Target, an archaeal EVE domain-containing protein: MSEDQNYGYILRLSTEDWRDQVYELKKYYSGVMRGWKRETPILLAMKTDAGDSFIGYGVVGKVEHLWELPPEEEAYCRENNWKCALTFKALNRFERPYPIKESLLAEDPRKGSFLHAARLTEDQVDAILDAAEEYQEKTENP

Starting binder, a nanobody numbered sequentially along its chain: QVQLQESGGGLVQAGGSLRLSCAASGSTDIPNVMGWYRQAPGKQREFVAISLKKRFFQAGSVKGRFTISRDNAKNTVYLQMNSLEPEDTAVYYCNVDVGYREYWGQGTQVTVSA

In silico complex, binder last:
């Protein structure tokens, strides 16, 4: 059985400093191994004032293991218990964080940290991104 | 060996439109990713729009103004650029992933005058 090349993942950001690092560097350092591959969609999530929310998305362009990183970057990853770096070839941040409770995952038993590195089917990724984009276009009170 | 043929850049007044094209040739299967990046003077190259298989992704800054499309029979990706603003001035690069390799076009200048 061949694997679905379009499986995507949720990756969580625990602090605003690490969120800012992702968008500044276009890179996510992962402490979790999932056999990361190029061309993988990533939904980025963190807690916000609107609750636990998708804050953006990316498409992986490059995966580097620790031994593939420059020495300074490798040391940085080891200091933080990160195993690899995912460089995004596409990366967007939503203006309005999209609450997970309003998504197709509203009834998902996985919550909070249990969503970290959670696998999504291609249809799930597409549905969440379509809904998140619609959420950006609507204002709460015109 | 993949070759990329870009066209469609130029000079346009604010509010105008341009259509960029990039055809991938030189063998092989349908590319998994085709898309566009841009680099303004003094800035890092940034994502504009990509096609991943059948789904399109667009940078927030161009949403609603730029439309990416793709003709798989011709292995060609297009970028329709409407309502152009001076801030869209940049060199636009075609980017293609095929056969586990990434290819870049030579770049096409787009200049939007006030």
């Amino acid at each position: 059985m061949s694997e679905d090349q379009n499986y995507g993942y949720i990756l969580r950001l625990s602090t605003e400093d690490w969120r800012d690092q992702v968008y500044e560097l276009k890179k996510y350092y992962s402490g979790v191994m999932r056999g990361w591959k190029r061309e993988t969609p990533i939904l980025l999530a963190m807690k916000t004032d609107a609750g636990d929310s998708f804050i953006g998305y990316g498409v992986v362009g490059k995966v580097e293991h620790l031994w593939e990183l420059p020495p300074e970057e490798e040391a940085y990853c080891r200091e933080n218990n990160w195993k690899c770096a995912l460089t995004f070839k596409a990366l967007n941040r939503f203006e309005r964080p999209y609450p997970i409770k309003e998504s197709l995952l509203a009834e998902d038993p996985r919550k909070g940290s249990f969503l970290h590195a959670a696998r999504l089917t291609e249809d799930q990724v597409d549905a969440i991104l379509d809904a998140a984009e619609e959420y950006q276009e609507k204002t709460e009170n015109p | 060996q993949v070759q990329l043929q870009e066209s469609g850049g130029g000079l346009v007044q604010a509010g105008g439109s341009l259509r960029l094209s990039c055809a991938a040739s030189g063998s092989t299967d349908i590319p998994n990713v085709m898309g566009w990046y841009r680099q303004a003077p003094g800035k890092q190259r940034e994502f504009v729009a990509i096609s991943l298989k059948k789904r399109f992704f667009q940078a927030g800054s161009v949403k609603g103004r730029f439309t990416i499309s793709r003709d798989n029979a011709k292995n060609t990706v297009y970028l329709q650029m409407n309502s152009l603003e001076p801030e869209d001035t940049a060199v636009y690069y075609c980017n293609v992933d095929v056969g586990y390799r990434e290819y870049w076009g030579q770049g096409t200048q787009v200049t939007v005058s006030a």

The site on the target spans strands carrying Glu39, Pro41, Tyr57 to Val59 and Lys89 to Asn92, loop residues including Lys37 and Arg38, and an acidic helical face with Glu122, Asp126, Asp130 and Glu133 around Leu129. The starting binder meets the strands with CDR1, CDR2 and some framework residues, the helix mainly with CDR2, and Arg38 and Lys89 with CDR3. All structures and binding changes here are computed, not measured.

Does the V33I+L52F+R101D candidate show enhanced affinity over the starting design? Yes, its predicted affinity is enhanced. In CDR1, Val33 lay against the target's Glu39, whereas Ile33 reaches its Lys89. In CDR2, Phe52 covers the same target residues as leucine did, Glu39, Pro41 and Val59. In CDR3, Arg101 only grazed the target's Arg38, and Asp101 has no lasting contact. The binder's Lys54 also gains a salt bridge to the target's Asp130, though a few contacts elsewhere disappear. Larger nonpolar side chains may fill the strand surface better, but no single swap can be credited. All three enter the running best.

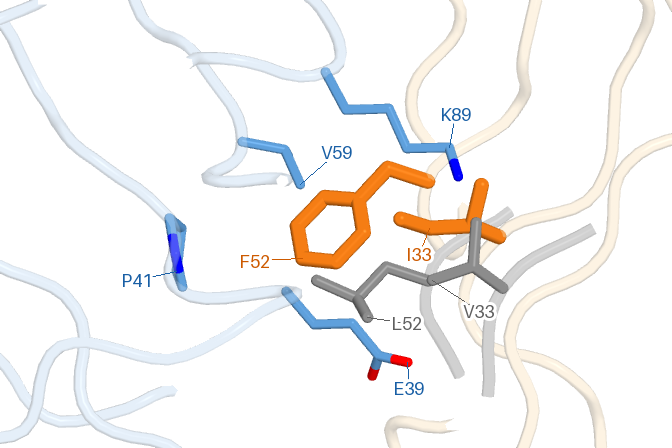
L52F and V33I beside the target's Glu39, Pro41, Val59 and Lys89, with old side chains gray, new ones orange and target residues blue. The close-ups each come from a single predicted structure, whose polar contacts are dashed; the text goes by what most predictions agree on, which may be fewer bonds.

What is the expected binding outcome of K53R? Probably unchanged binding. Lys53 in CDR2 forms a salt bridge with the target's Glu122; arginine keeps it and adds a hydrogen bond to the target's Asn6. Either positive side chain seems to serve, and the running best keeps lysine.

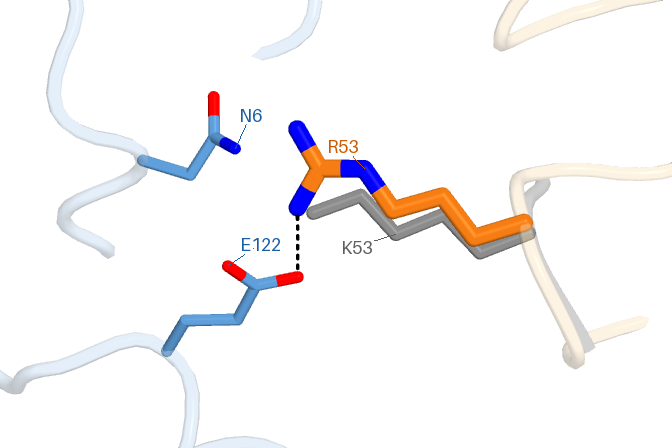
K53R with the target's Asn6 and Glu122.

Will N32A+K53R+Q58Y let the binder engage the target more strongly? Yes, more strongly, the prediction says. Ala32 in CDR1 gives up asparagine's hydrogen bond to the target's Glu39 but still rests against it. Arg53 keeps the bridge to the target's Glu122 and also leans on that residue. Position 58 in CDR2 has no stable contact as glutamine or tyrosine. Nearby, the binder's Ile33 now reaches the target's Val59, and its Tyr100 gains a backbone hydrogen bond to Glu39. Since K53R alone made little difference, the gain probably involves at least one of the other swaps. All three are carried forward.

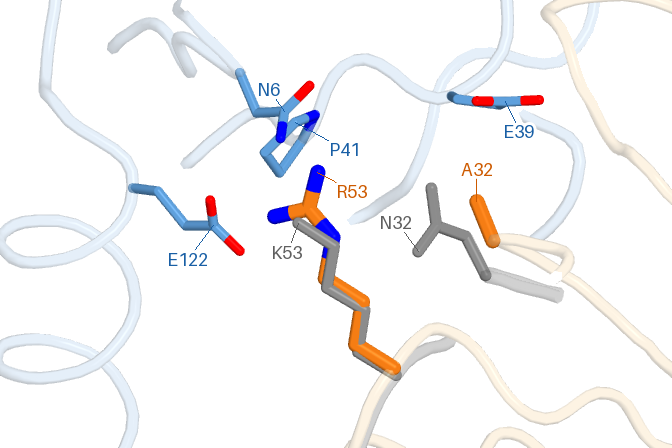
K53R and N32A with the target's Asn6, Glu39, Pro41 and Glu122.

Is I33A good news or bad for binding? Bad news, by prediction. Ile33 fits against the target's Val59 and Lys89, while alanine loses the first and hardly reaches the second. The binder's Ile50 also loses touch with the target's Ala90. A methyl group is probably too small to fill this space, so isoleucine stays.

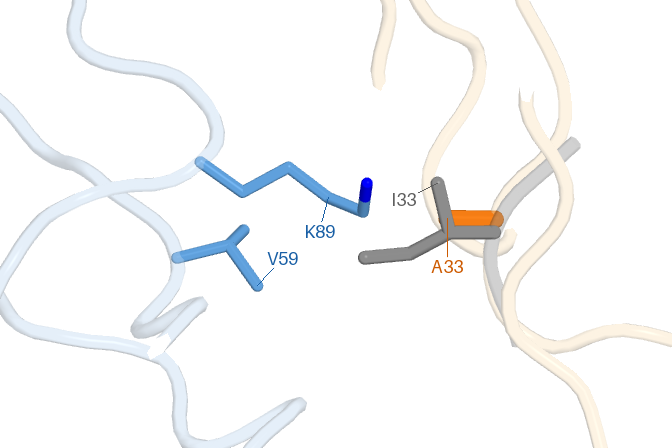
I33A with the target's Val59 and Lys89.

Does the A32S+R55Y+F56E candidate show enhanced affinity over the running best? No, modelled affinity is diminished. Arg55 in CDR2 forms salt bridges with the target's Asp126, Asp130 and Glu133 while lying along its Tyr57 and Leu129. Tyrosine keeps that packing and hydrogen bonds to Asp126, but has no charge for the bridges. Ser32 trades packing for a hydrogen bond with the target's Glu39, and Glu56 makes a backbone hydrogen bond to its Asn92, which phenylalanine only brushed. The lost charge pairs are a plausible cause, though not an isolated one. None of the swaps is kept.

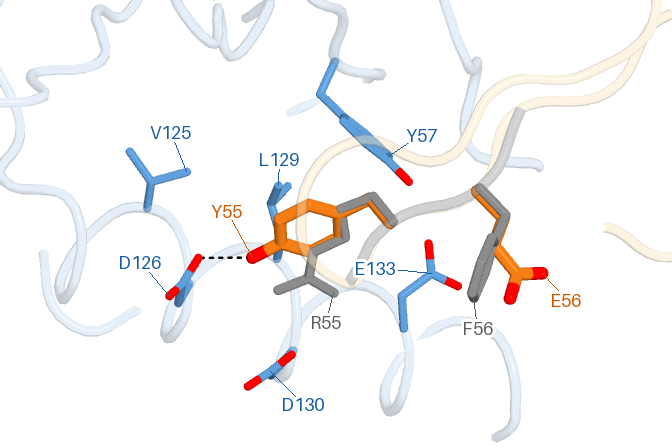
R55Y and F56E with the target's Tyr57, Asp126, Leu129, Asp130 and Glu133.

What is the expected binding outcome of K54H+R55V+F57T? Probably greatly diminished binding, and the candidate cannot be placed reliably on the target. These CDR2 swaps remove the two positive charges that paired with the target's Asp126, Asp130 and Glu133. They also remove the Phe57 ring, which lay across the target's Tyr57, Gly58 and Ala90 to Asn92. Losing both charge pairing and nonpolar cover may be too much, and the running best stands.

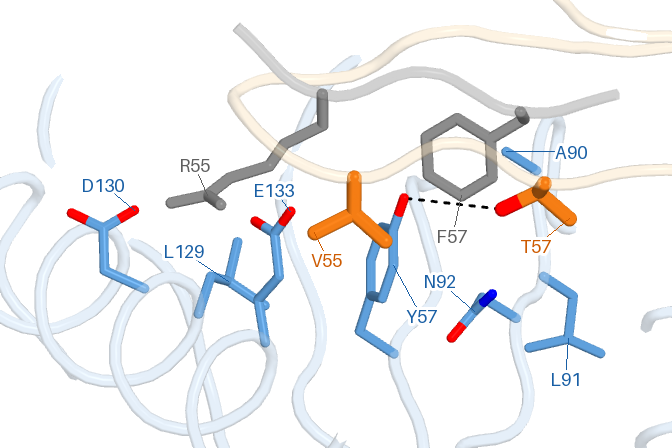
R55V and F57T with the target's Tyr57, Ala90, Asn92, Leu129, Asp130 and Glu133.

Will G99R let the binder engage the target more strongly? Yes, it is predicted to engage more strongly. Glycine and arginine at this CDR3 position both merely skim the target's Glu39, so the contacts do not explain the gain. Arg99 joins the running best.

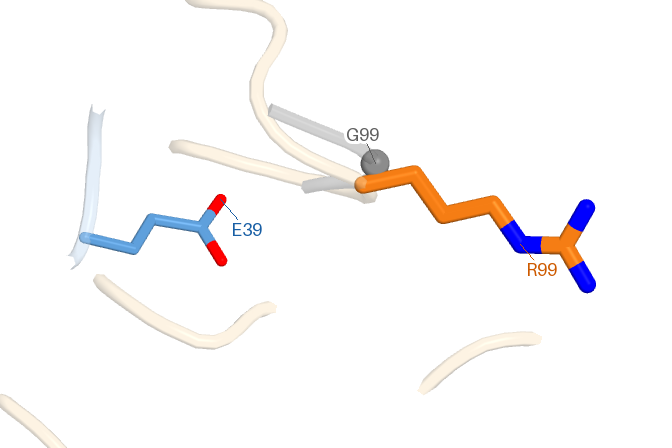
G99R with the target's Glu39.

Is I50T+F52L+D97P good news or bad for binding? Very bad news in the prediction, which finds no trustworthy complex. In CDR2, Ile50 rested on the target's Lys89 and Ala90, and Phe52 on its Glu39, Pro41 and Val59. Asp97 in CDR3 bridged to the target's Arg38 and Lys89. Leu52 was workable in the starting design, which casts suspicion on the polar threonine or on the proline, which removes a charge and constrains the loop. All three are dropped.

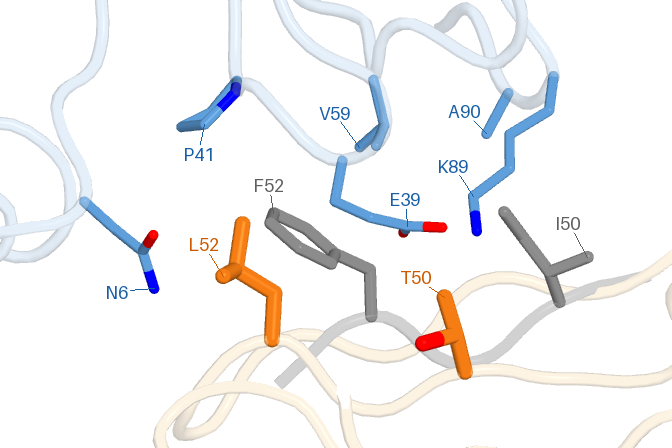
F52L and I50T with the target's Glu39, Pro41, Val59, Lys89 and Ala90.

Does the T28S+F56T+V98A candidate show enhanced affinity over the running best? No, computed affinity is diminished. Position 28 in CDR1 has no regular contact either way, and Thr56 preserves the backbone hydrogen bond that Phe56 now makes to the target's Asn92. In CDR3, Val98 grazed the target's Glu39, whereas Ala98 makes a backbone hydrogen bond to its Arg38. The binder's Arg99 gains a bridge to the target's Asp4 but nears the like-charged Lys37, which the binder's Tyr100 stops touching. These mixed changes give no clear cause, and the swaps are set aside.

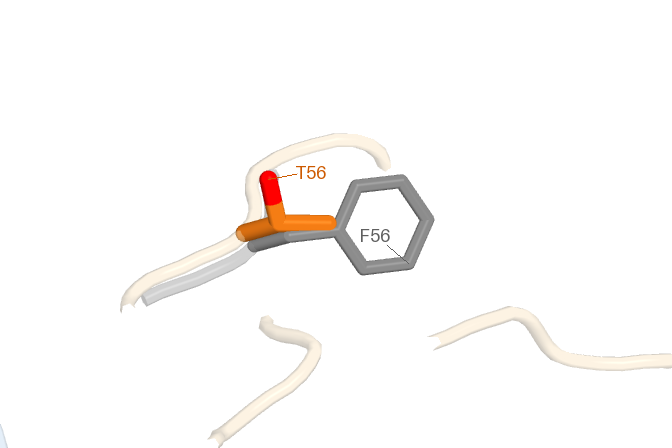
F56T, with no target residue near enough to be drawn.

What is the expected binding outcome of K54R+R55Y+D97P? Probably much weaker binding, with no dependable placement of the binder. Arg54 retains the charge that paired with the target's Asp130, but Tyr55 cannot form salt bridges to the helix, nor Pro97 to the target's Arg38 and Lys89. An earlier candidate with Tyr55 still docked, while both with Pro97 do not, making proline a suspect, though it is never tried alone. The running best is unchanged.

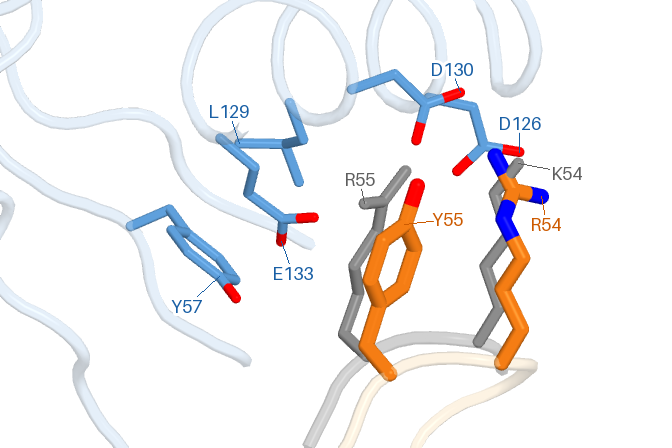
R55Y and K54R, laid onto the earlier design's pose, with the target's Tyr57, Asp126, Leu129, Asp130 and Glu133.

Will Y100H let the binder engage the target more strongly? No, about as strongly, as modelled. Tyr100 in CDR3 lies along the target's Lys37, Arg38 and Glu39. Histidine keeps the packing on Lys37 and Glu39 and the backbone hydrogen bond to Glu39, and adds hydrogen bonds to Glu39 and the Arg38 backbone. The extra bonds may only offset the smaller ring and the water they displace. Tyrosine remains.

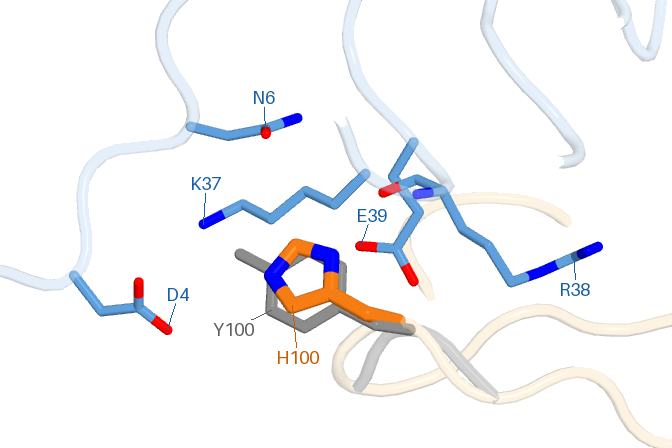
Y100H with the target's Lys37, Arg38 and Glu39.

Is I33P good news or bad for binding? Very bad news for predicted binding, and no convincing arrangement emerges. Ile33 now touches the target's Glu39, Val59 and Lys89. Proline has less reach, lacks a backbone NH and restricts the chain, so it may distort CDR1 as well as leave a gap. That would explain why it fares worse than alanine. Isoleucine is retained.

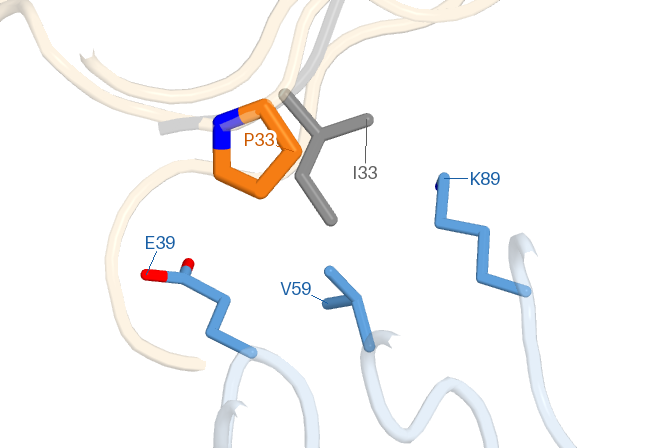
I33P with the target's Glu39, Val59 and Lys89.

Does the E102H candidate show enhanced affinity over the running best? No, predicted affinity is diminished. Glu102 in CDR3 forms salt bridges with the target's Arg38 and Lys89. Histidine still touches and hydrogen bonds to Arg38, but both bridges go. This positive patch apparently prefers a negative partner, and glutamate stays.

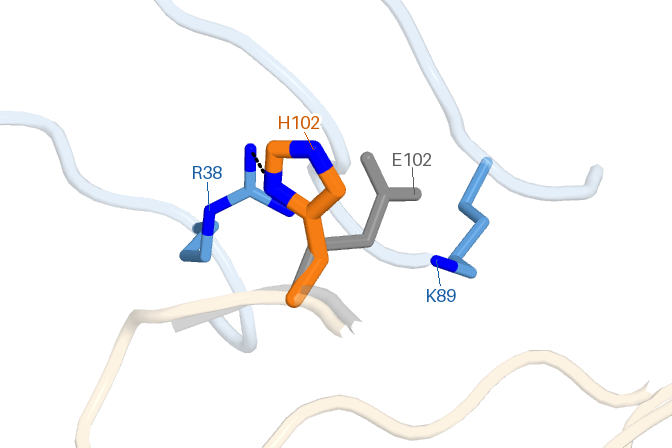
E102H with the target's Arg38 and Lys89.

What is the expected binding outcome of F52P+R55H+F57L? Probably sharply diminished binding. Pro52 keeps only the target's Val59, losing Glu39 and Pro41. His55 touches the target's Asp126 and Leu129, but offers a hydrogen bond to Asp130 in place of arginine's salt bridges. Leu57 holds the target's Tyr57, Ala90 and Asn92 but misses Gly58 and Leu91. CDR2 thus thins out over both strands and helix, which likely accounts for the drop. The candidate is discarded.

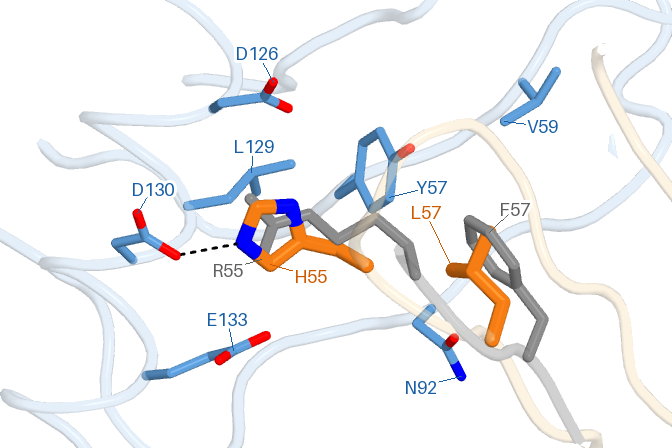
R55H and F57L with the target's Tyr57, Val59, Asn92, Asp126, Leu129, Asp130 and Glu133.

Will I33A+F52N+F57Y let the binder engage the target more strongly? No, less strongly by prediction, and the binder shifts on the target. Ala33 again makes only faint contact. Asn52 hydrogen bonds to the backbone of the target's Glu39 but loses Pro41. The binder's new Tyr57 lies on the target's Tyr57 and Val59, away from the Ala90 to Asn92 strand, and the binder's Arg53 leaves Glu122 for Glu39. I33A was unfavorable alone, so the share of the other swaps is uncertain. None is adopted.

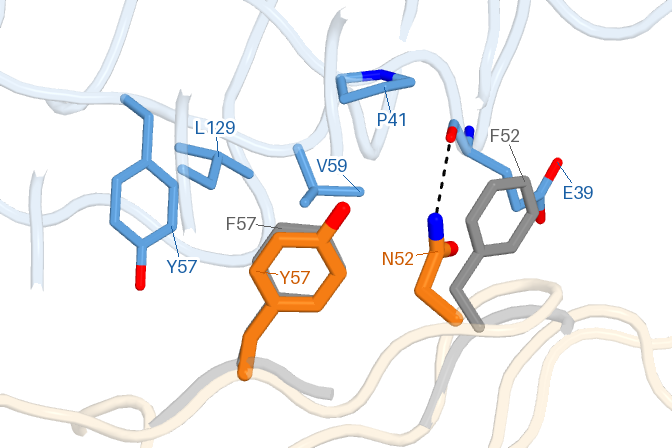
F57Y and F52N, with the old binder laid onto the new pose, beside the target's Glu39, Pro41, Tyr57, Val59 and Leu129.

The best design overall carries N32A+V33I+L52F+K53R+Q58Y+G99R+R101D. It is predicted to bind far better than the start, with a confidently modelled interface.

Its sequence: QVQLQESGGGLVQAGGSLRLSCAASGSTDIPAIMGWYRQAPGKQREFVAISFRKRFFYAGSVKGRFTISRDNAKNTVYLQMNSLEPEDTAVYYCNVDVRYDEYWGQGTQVTVSA

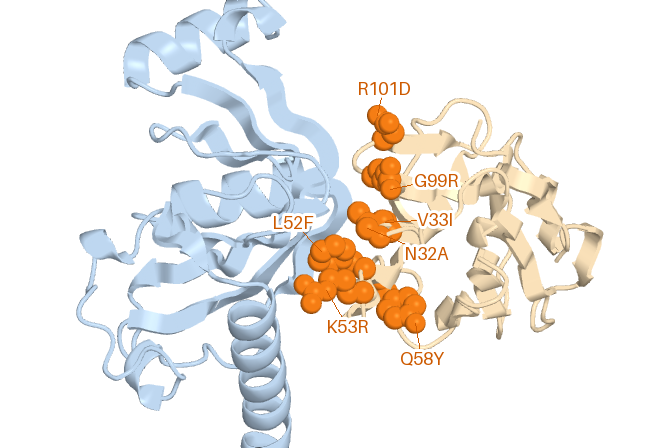
The final complex, with the target pale blue, the binder pale orange and side chains that differ from the start as orange spheres.

The predictions favor a binder with a nonpolar center flanked by matching charges. Over the target's strands, they favor Ile33, Ile50, Phe52 and Phe57, with the most direct evidence for Ile33. Toward the acidic helix, they favor positive side chains at binder positions 53 to 55: lysine or arginine at 53, and arginine at 55, where it reaches Asp126, Asp130 and Glu133. Opposite the target's Arg38 and Lys89, they favor the binder's acidic Asp97 and Glu102. Binder position 100 accepts tyrosine or histidine, and 99 does better with arginine than glycine, for reasons unclear.

They disfavor alanine or proline at binder position 33 and histidine at 102. Judging only from combined swaps, they also argue against shrinking the other nonpolar side chains, removing the charge at 55, and placing proline at 52 or 97. Added hydrogen bonds do not appear to make up for lost packing or salt bridges.